Design review of an antibody Fv against a Liquorilactobacillus DUF771 protein

The starting design was an antibody Fv that sat across helices and loops of a DUF771 domain-containing protein from Liquorilactobacillus. Every structure described here was computed, and every effect on binding was a prediction drawn from the modelled interface, with nothing measured.

Target sequence: MASIINEEELKIFLRETVRDLADEMLSNELSGHTWGIDEFRKACCGGKDKPWVSTFIFAPFKKEIDVKNGGWLIPAHGKGTKFVIFAKPACEWMEENRQRIDWEARILK

Starting design: VH: QVQLVQSGAEVKKPGASVKVSCKASGYTFTSQRLHWVRQAPGQGLEWMGYIKFSEGYTKYNEKFKGKATMTSDTSASTAYMELSSLRSDDTAVYYCARGKEGSYFEFEYWGQGTTVTVSS VL: DIVMTQSPSTLSASVGDRVTITCKASQSDDDLFAWYQQKPGKAPKLLISDVSKLQSGVPSRFSGSGSGTEFTLTISSLQPDDFATYFCQQAYNQIVTFGQGTKLEIK

Binder residues are marked heavy or light and numbered sequentially along each chain. In CDR-H1, heavy Phe29, Thr30 and Ser31 gathered around target Glu96. The target loop from Val67 to Gly70 was met by heavy Arg33, Tyr104 and Phe105 and by light Asp30, Leu32 and Gln94. Light Asp30 and Asp50 formed salt bridges with target Lys62 and Lys63, respectively. In CDR-H2, heavy Glu55 lay near target Glu24 and Glu92, heavy Tyr57 rested on target Glu24 and Asn28, and heavy Lys59 paired with target Asp20. Each mutant was made from, and compared with, the best design so far, called the incumbent.

The first mutant carried light Asn93→Phe in CDR-L3, where the asparagine had only grazed target Thr17, Val18, Leu21 and Lys68. It showed improved predicted binding and became the incumbent. The phenylalanine packed against target Leu14, Thr17 and Lys68, although light Asp30 lost its backbone hydrogen bond to that lysine. A large nonpolar ring probably filled this partly hydrophobic patch better than a small amide could.

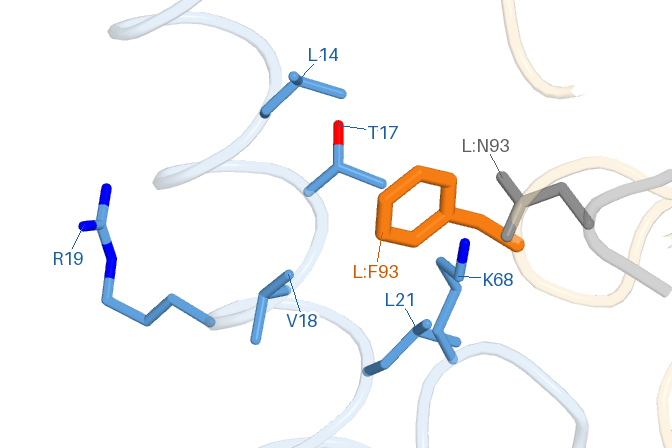
Light Asn93→Phe, with the old side chain in gray, the new one in orange, and target residues including Leu14, Thr17 and Lys68 in blue. In every panel, a dashed line is a polar contact in that particular model; a bond that most other predictions lack is treated as absent in the text.

Heavy Glu101→Asp shortened a CDR-H3 side chain that had formed a salt bridge with target Arg100. The binder's modelled hold on the target was about the same, and the incumbent stayed. The aspartate made no lasting contact, while heavy Lys52 gained a salt bridge with target Glu29. One ion pair may have made up for the other.

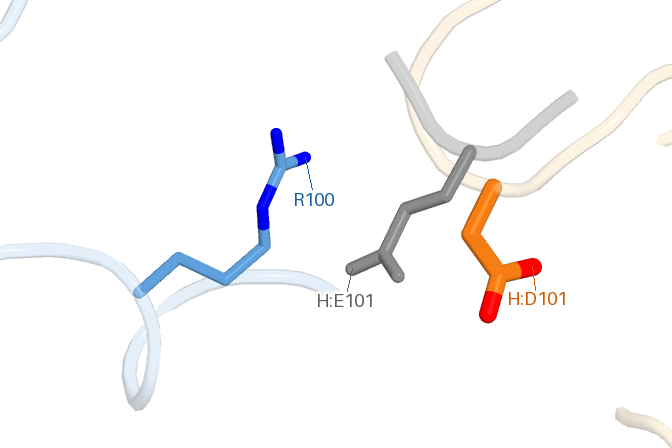
Heavy Glu101→Asp beside target Arg100.

Heavy Tyr104→Asn replaced a CDR-H3 ring that had lain against target Gly70. This mutant was expected to bind more weakly than the incumbent and was set aside. The asparagine formed a hydrogen bond to the backbone of target Asn69. Glycine leaves the backbone open to a flat ring, and the new bond apparently did not replace what the tyrosine had supplied there.

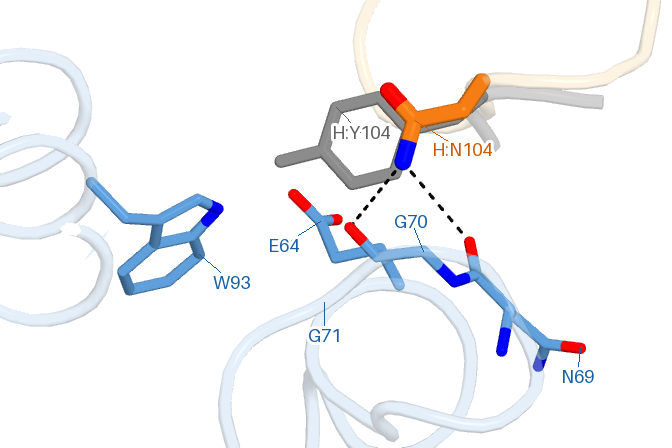
Heavy Tyr104→Asn among target Glu64, Asn69, Gly70 and Trp93.

Light Gln94→Phe altered a CDR-L3 residue that had hydrogen-bonded to the backbone of target Val67 and leaned on target Gly70. With the change in place, predicted binding stayed level, so it was not kept. The pose shifted, and the ring met target Glu29, Leu30 and Gly70. Heavy Arg33 and Tyr50 both engaged target Glu29, but packing was lost between heavy Arg33 and target Gly70 and between heavy Tyr57 and target Glu24. The gains and losses seem to have cancelled.

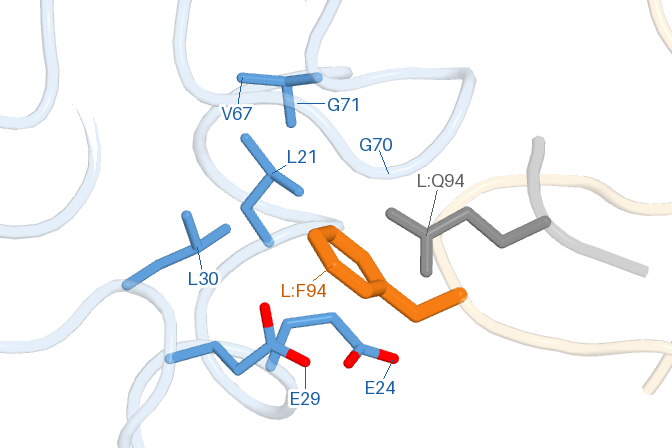
Light Gln94→Phe with target Glu29, Leu30, Val67 and Gly70.

Heavy Gly102→Leu added a side chain at a CDR-H3 position that had just brushed target Glu64 and Arg100. The mutant showed greatly reduced binding in the prediction and was dropped. It could not be placed reliably on the target, so no new contacts could be read. Leucine may have needed more room than the site offered, or the loop may have relied on a backbone shape that glycine adopts most easily.

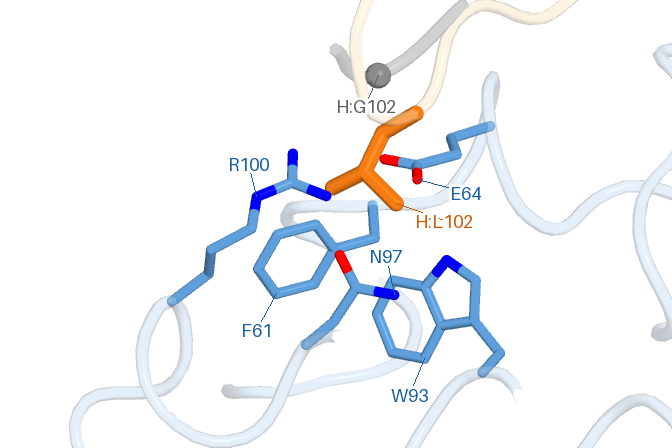
Heavy Gly102→Leu laid onto the earlier design's pose, near target Phe61, Glu64, Trp93 and Arg100.

Heavy Tyr104→Phe removed the hydroxyl from the ring that had rested on target Gly70. The computed hold on the target was far weaker, and tyrosine was retained. No dependable pose emerged. The hydroxyl may have suited the polar surroundings or helped set the loop, but the incumbent's contacts did not explain so large a loss.

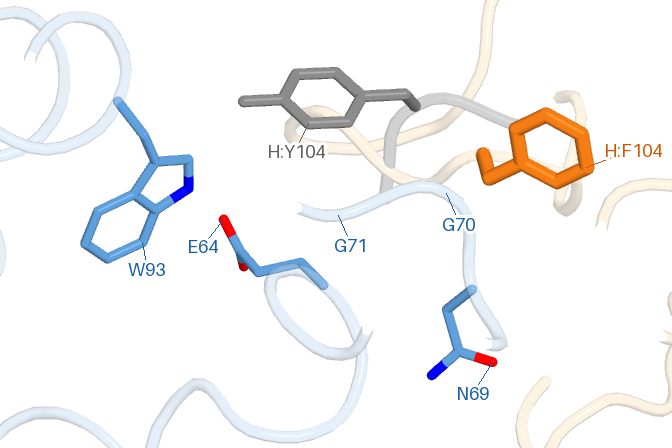
Heavy Tyr104→Phe with target Glu64, Asn69, Gly70 and Trp93.

Light Leu32→Ala trimmed a CDR-L1 side chain that had packed against target Asn69. Binding was predicted to be on par with the incumbent, which remained in place. The alanine had no steady partner, and the binder moved. Heavy Gly102 and Tyr104 reached target Glu64, and heavy Glu106 paired with target Lys63. In exchange, heavy Arg33 and Tyr104 stopped packing against target Gly70, and light Gln94 lost its bond to target Val67. The leucine's bulk appeared dispensable, perhaps because the shifted pose offered comparable contacts.

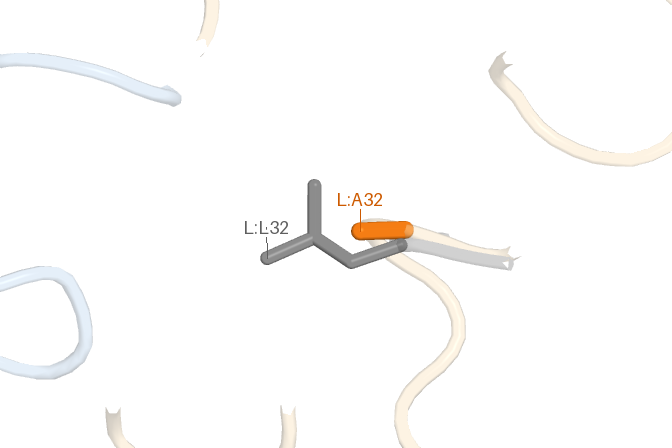
Light Leu32→Ala, with the old binder laid onto the new pose and no target residue near enough to draw.

Heavy Glu55→Asn exchanged an acid for a neutral amide in CDR-H2, at a position that lay close to target Glu92 in the incumbent. With this change, predicted binding rose, and the mutant became the incumbent, carrying light Phe93 as well. The asparagine made only light contact with target Asn28, and the salt bridge between heavy Lys59 and target Asp20, seen in the starting design, returned. The benefit most likely came from relieving repulsion between like charges.

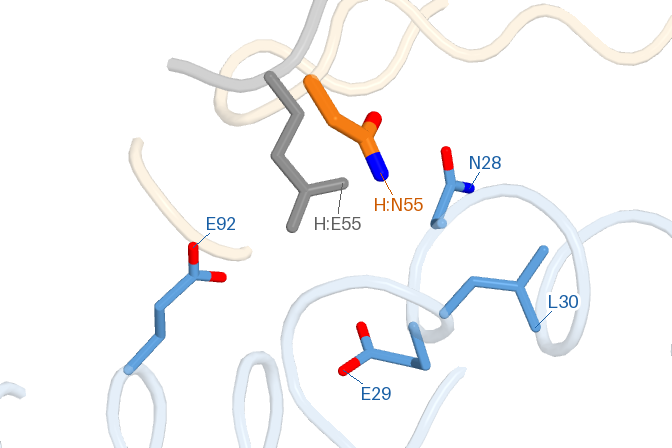
Heavy Glu55→Asn near target Asn28, Glu29 and Glu92.

Heavy Tyr104→Ser put a small hydroxyl-bearing residue in place of the ring on target Gly70. The mutant showed much poorer modelled binding and was not taken forward. The serine made no persistent contact with the target. Taken with the asparagine and phenylalanine results, this suggested that the position needed the whole tyrosine, with the ring providing packing and reach and the hydroxyl a polar tip.

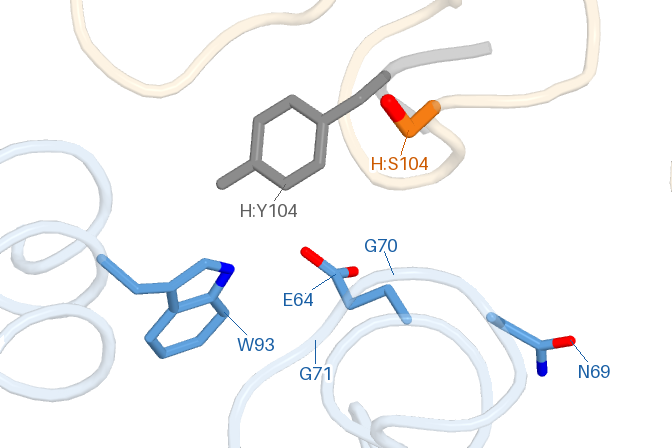
Heavy Tyr104→Ser with target Glu64, Asn69, Gly70 and Trp93.

Heavy Phe105→Ile changed the neighboring CDR-H3 ring, which had pressed against target Asn69. The predicted hold was far weaker, and the incumbent stood. The mutant had no trustworthy pose from which to read a cause. Since isoleucine is also hydrophobic, the size or flat face of the ring may have been what mattered.

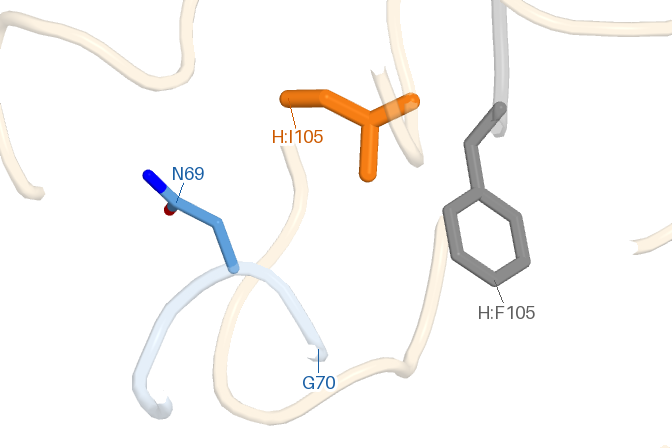
Heavy Phe105→Ile beside target Asn69 and Gly70.

Heavy Arg33→Pro replaced a CDR-H1 residue that had both packed against target Gly70 and hydrogen-bonded to its backbone. This mutant was expected to bind far more weakly than the incumbent and was discarded. Its placement on the target was uncertain. Proline cannot donate a hydrogen bond and also restricts the backbone, so lost contacts, an altered loop or both could have been responsible.

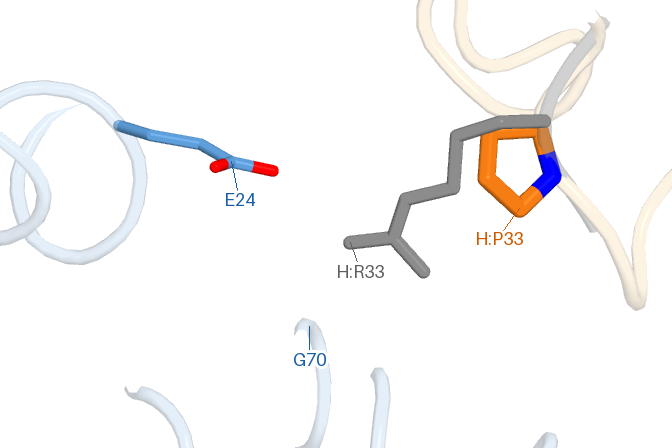
Heavy Arg33→Pro laid onto the earlier design's pose, with target Glu24 and Gly70.

Heavy Thr28→Lys added a positive charge at a CDR-H1 position with no regular target contact. With lysine in place, computed binding stayed level, and the change was left out. The lysine also found no partner, although light Asp31 gained a hydrogen bond to target Asn69 elsewhere. The position probably lay too far outside the interface for its charge to count.

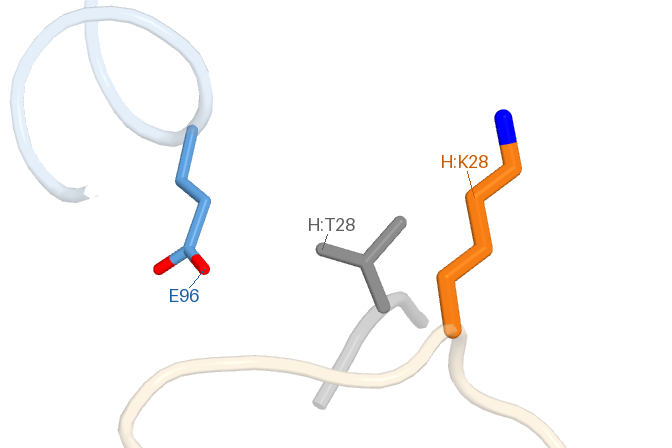
Heavy Thr28→Lys with target Glu96.

Heavy Lys52→Asn removed a positive charge from CDR-H2, where the lysine had skimmed target Glu24. The mutant showed reduced predicted binding, so lysine stayed. The asparagine and heavy Tyr50 each hydrogen-bonded to and packed against target Glu24, and heavy Tyr57 met target Asp23. However, heavy Ser31 lost its backbone bond to target Glu96, heavy Lys59 its salt bridge with target Asp20, and heavy Glu101 its packing against target Arg100. Those losses, along with the removal of a positive charge near an acidic surface, plausibly outweighed the local gains.

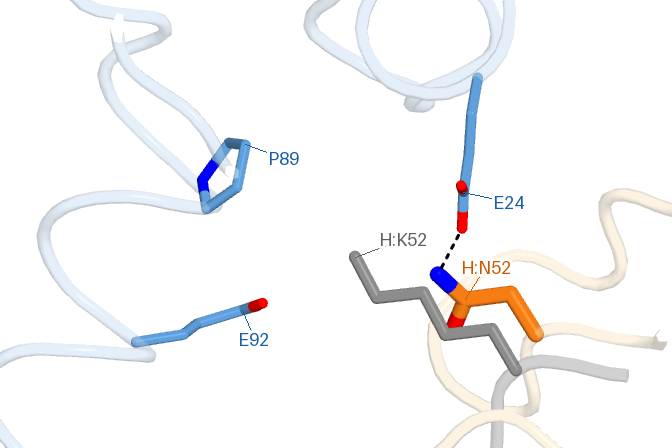
Heavy Lys52→Asn near target Glu24, Pro89 and Glu92.

Light Phe93→Asn restored the starting residue where the incumbent's ring had lain against target Lys68. The modelled hold on the target was weaker, and phenylalanine was kept. The asparagine bonded to the backbone of target Arg19 and touched target Asp20. Heavy Lys52 paired with target Glu29 and heavy Tyr57 met target Asn28, while the bridge from heavy Lys59 to target Asp20 disappeared. The ring was thus preferred with either residue tried at heavy position 55, probably for its nonpolar packing.

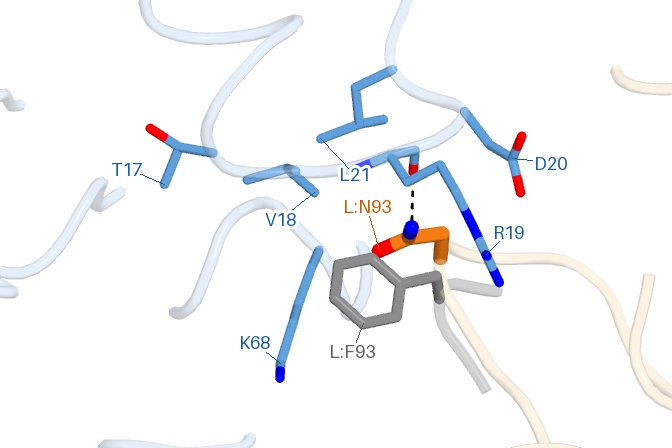
Light Phe93→Asn with target Val18, Arg19, Asp20 and Lys68.

Heavy Gly102→Met placed a long, flexible side chain where glycine had made glancing contact with target Glu64 and Arg100. Binding was predicted to be far weaker than the incumbent's, and the change was rejected. The methionine reached target Phe61 in a shifted pose. New packing joined heavy Tyr57 to target Glu29, heavy Tyr104 to target Glu64 and light Phe93 to target Asp20, but heavy Lys59 lost its bridge to target Asp20 and heavy Glu101 its packing against target Arg100. As with leucine, crowding or a disturbed loop shape was the likely cost.

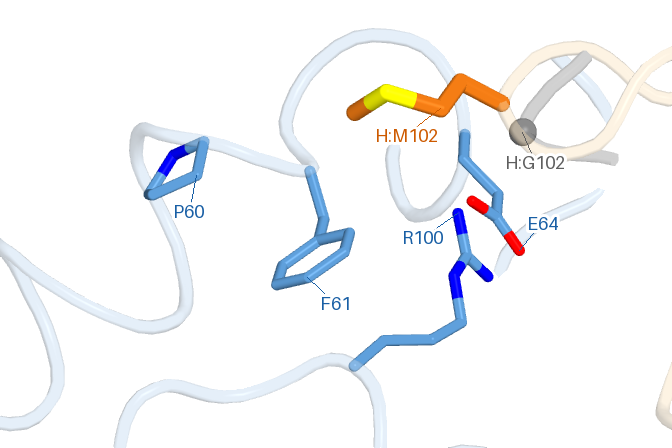
Heavy Gly102→Met among target Pro60, Phe61, Glu64 and Arg100.

Light Leu32→Asn swapped the leucine resting on target Asn69 for a polar residue of similar size. With asparagine in place, predicted binding rose, and the mutant became the incumbent. The new residue hydrogen-bonded to target Asn69, and the pose shifted. Heavy Ser31 bonded to target Asn97, while target Glu64 gained a backbone hydrogen bond from heavy Gly102 and packing from heavy Tyr104. Heavy Thr30 and the backbone of heavy Ser31 gave up bonds to target Glu96, and heavy Arg33 no longer packed against target Gly70. Alanine had produced some of the same rearrangement without a gain, which pointed to the bond with target Asn69 as a likely source of the benefit.

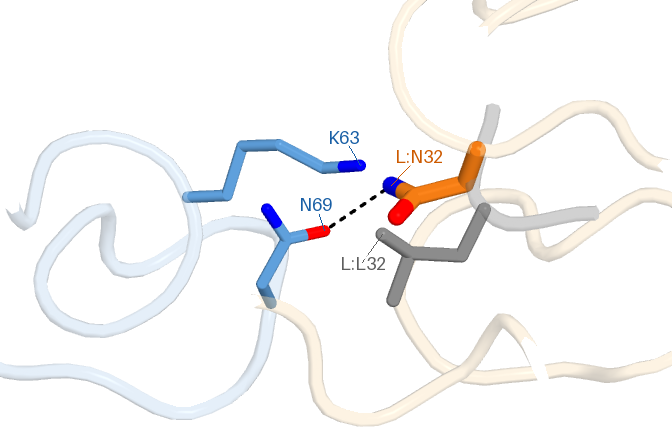
Light Leu32→Asn beside target Lys63 and Asn69.

That mutant was the best design overall, combining light Asn93→Phe, heavy Glu55→Asn and light Leu32→Asn. It ranked far above the starting design in predicted binding, and its interface was modelled with moderate confidence.

Final design: VH: QVQLVQSGAEVKKPGASVKVSCKASGYTFTSQRLHWVRQAPGQGLEWMGYIKFSNGYTKYNEKFKGKATMTSDTSASTAYMELSSLRSDDTAVYYCARGKEGSYFEFEYWGQGTTVTVSS VL: DIVMTQSPSTLSASVGDRVTITCKASQSDDDNFAWYQQKPGKAPKLLISDVSKLQSGVPSRFSGSGSGTEFTLTISSLQPDDFATYFCQQAYFQIVTFGQGTKLEIK

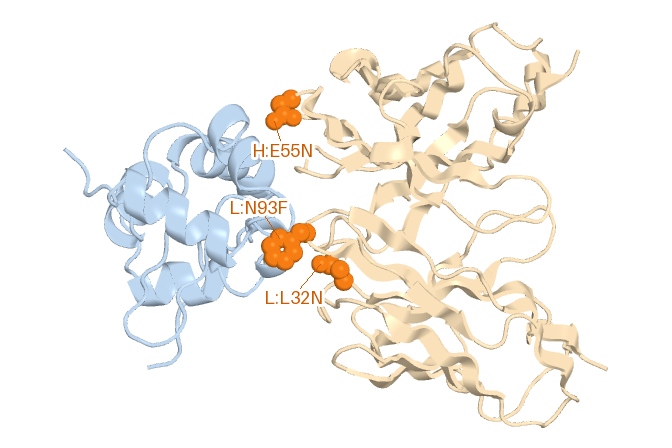
The whole final complex, with the target in pale blue, the binder in pale orange and the side chains that differ from the start as orange spheres.

The predictions favored a binder built around the target loop from Val67 to Gly70 and the adjoining target Lys63 and Glu64. In the final model, heavy Arg33 bonded to the backbone of target Gly70, heavy Phe105 covered target Asn69, and heavy Gly102 and Tyr104 engaged target Glu64. Every replacement tried at these heavy positions lowered predicted binding, although only proline was tried at 33 and only isoleucine at 105. On the light chain, the predictions preferred an aromatic ring at 93, against target Val18 and Lys68, and a hydrogen-bonding amide at 32, facing target Asn69.

Near the target's acidic residues, the predictions favored a neutral amide at heavy 55 and a lysine at heavy 52. In the final model, the target's own Lys63 was met by heavy Glu106 and light Asp50, and its Lys68 by light Asp29 and Asp31, though none of those acids was varied. Heavy 28, heavy 101 and light 94 each tolerated the one change tried. The things to avoid, by these predictions, were bulk at heavy 102, an acid at heavy 55, proline at heavy 33, loss of the ring at heavy 105 or light 93, and loss of either the ring or the hydroxyl of heavy Tyr104.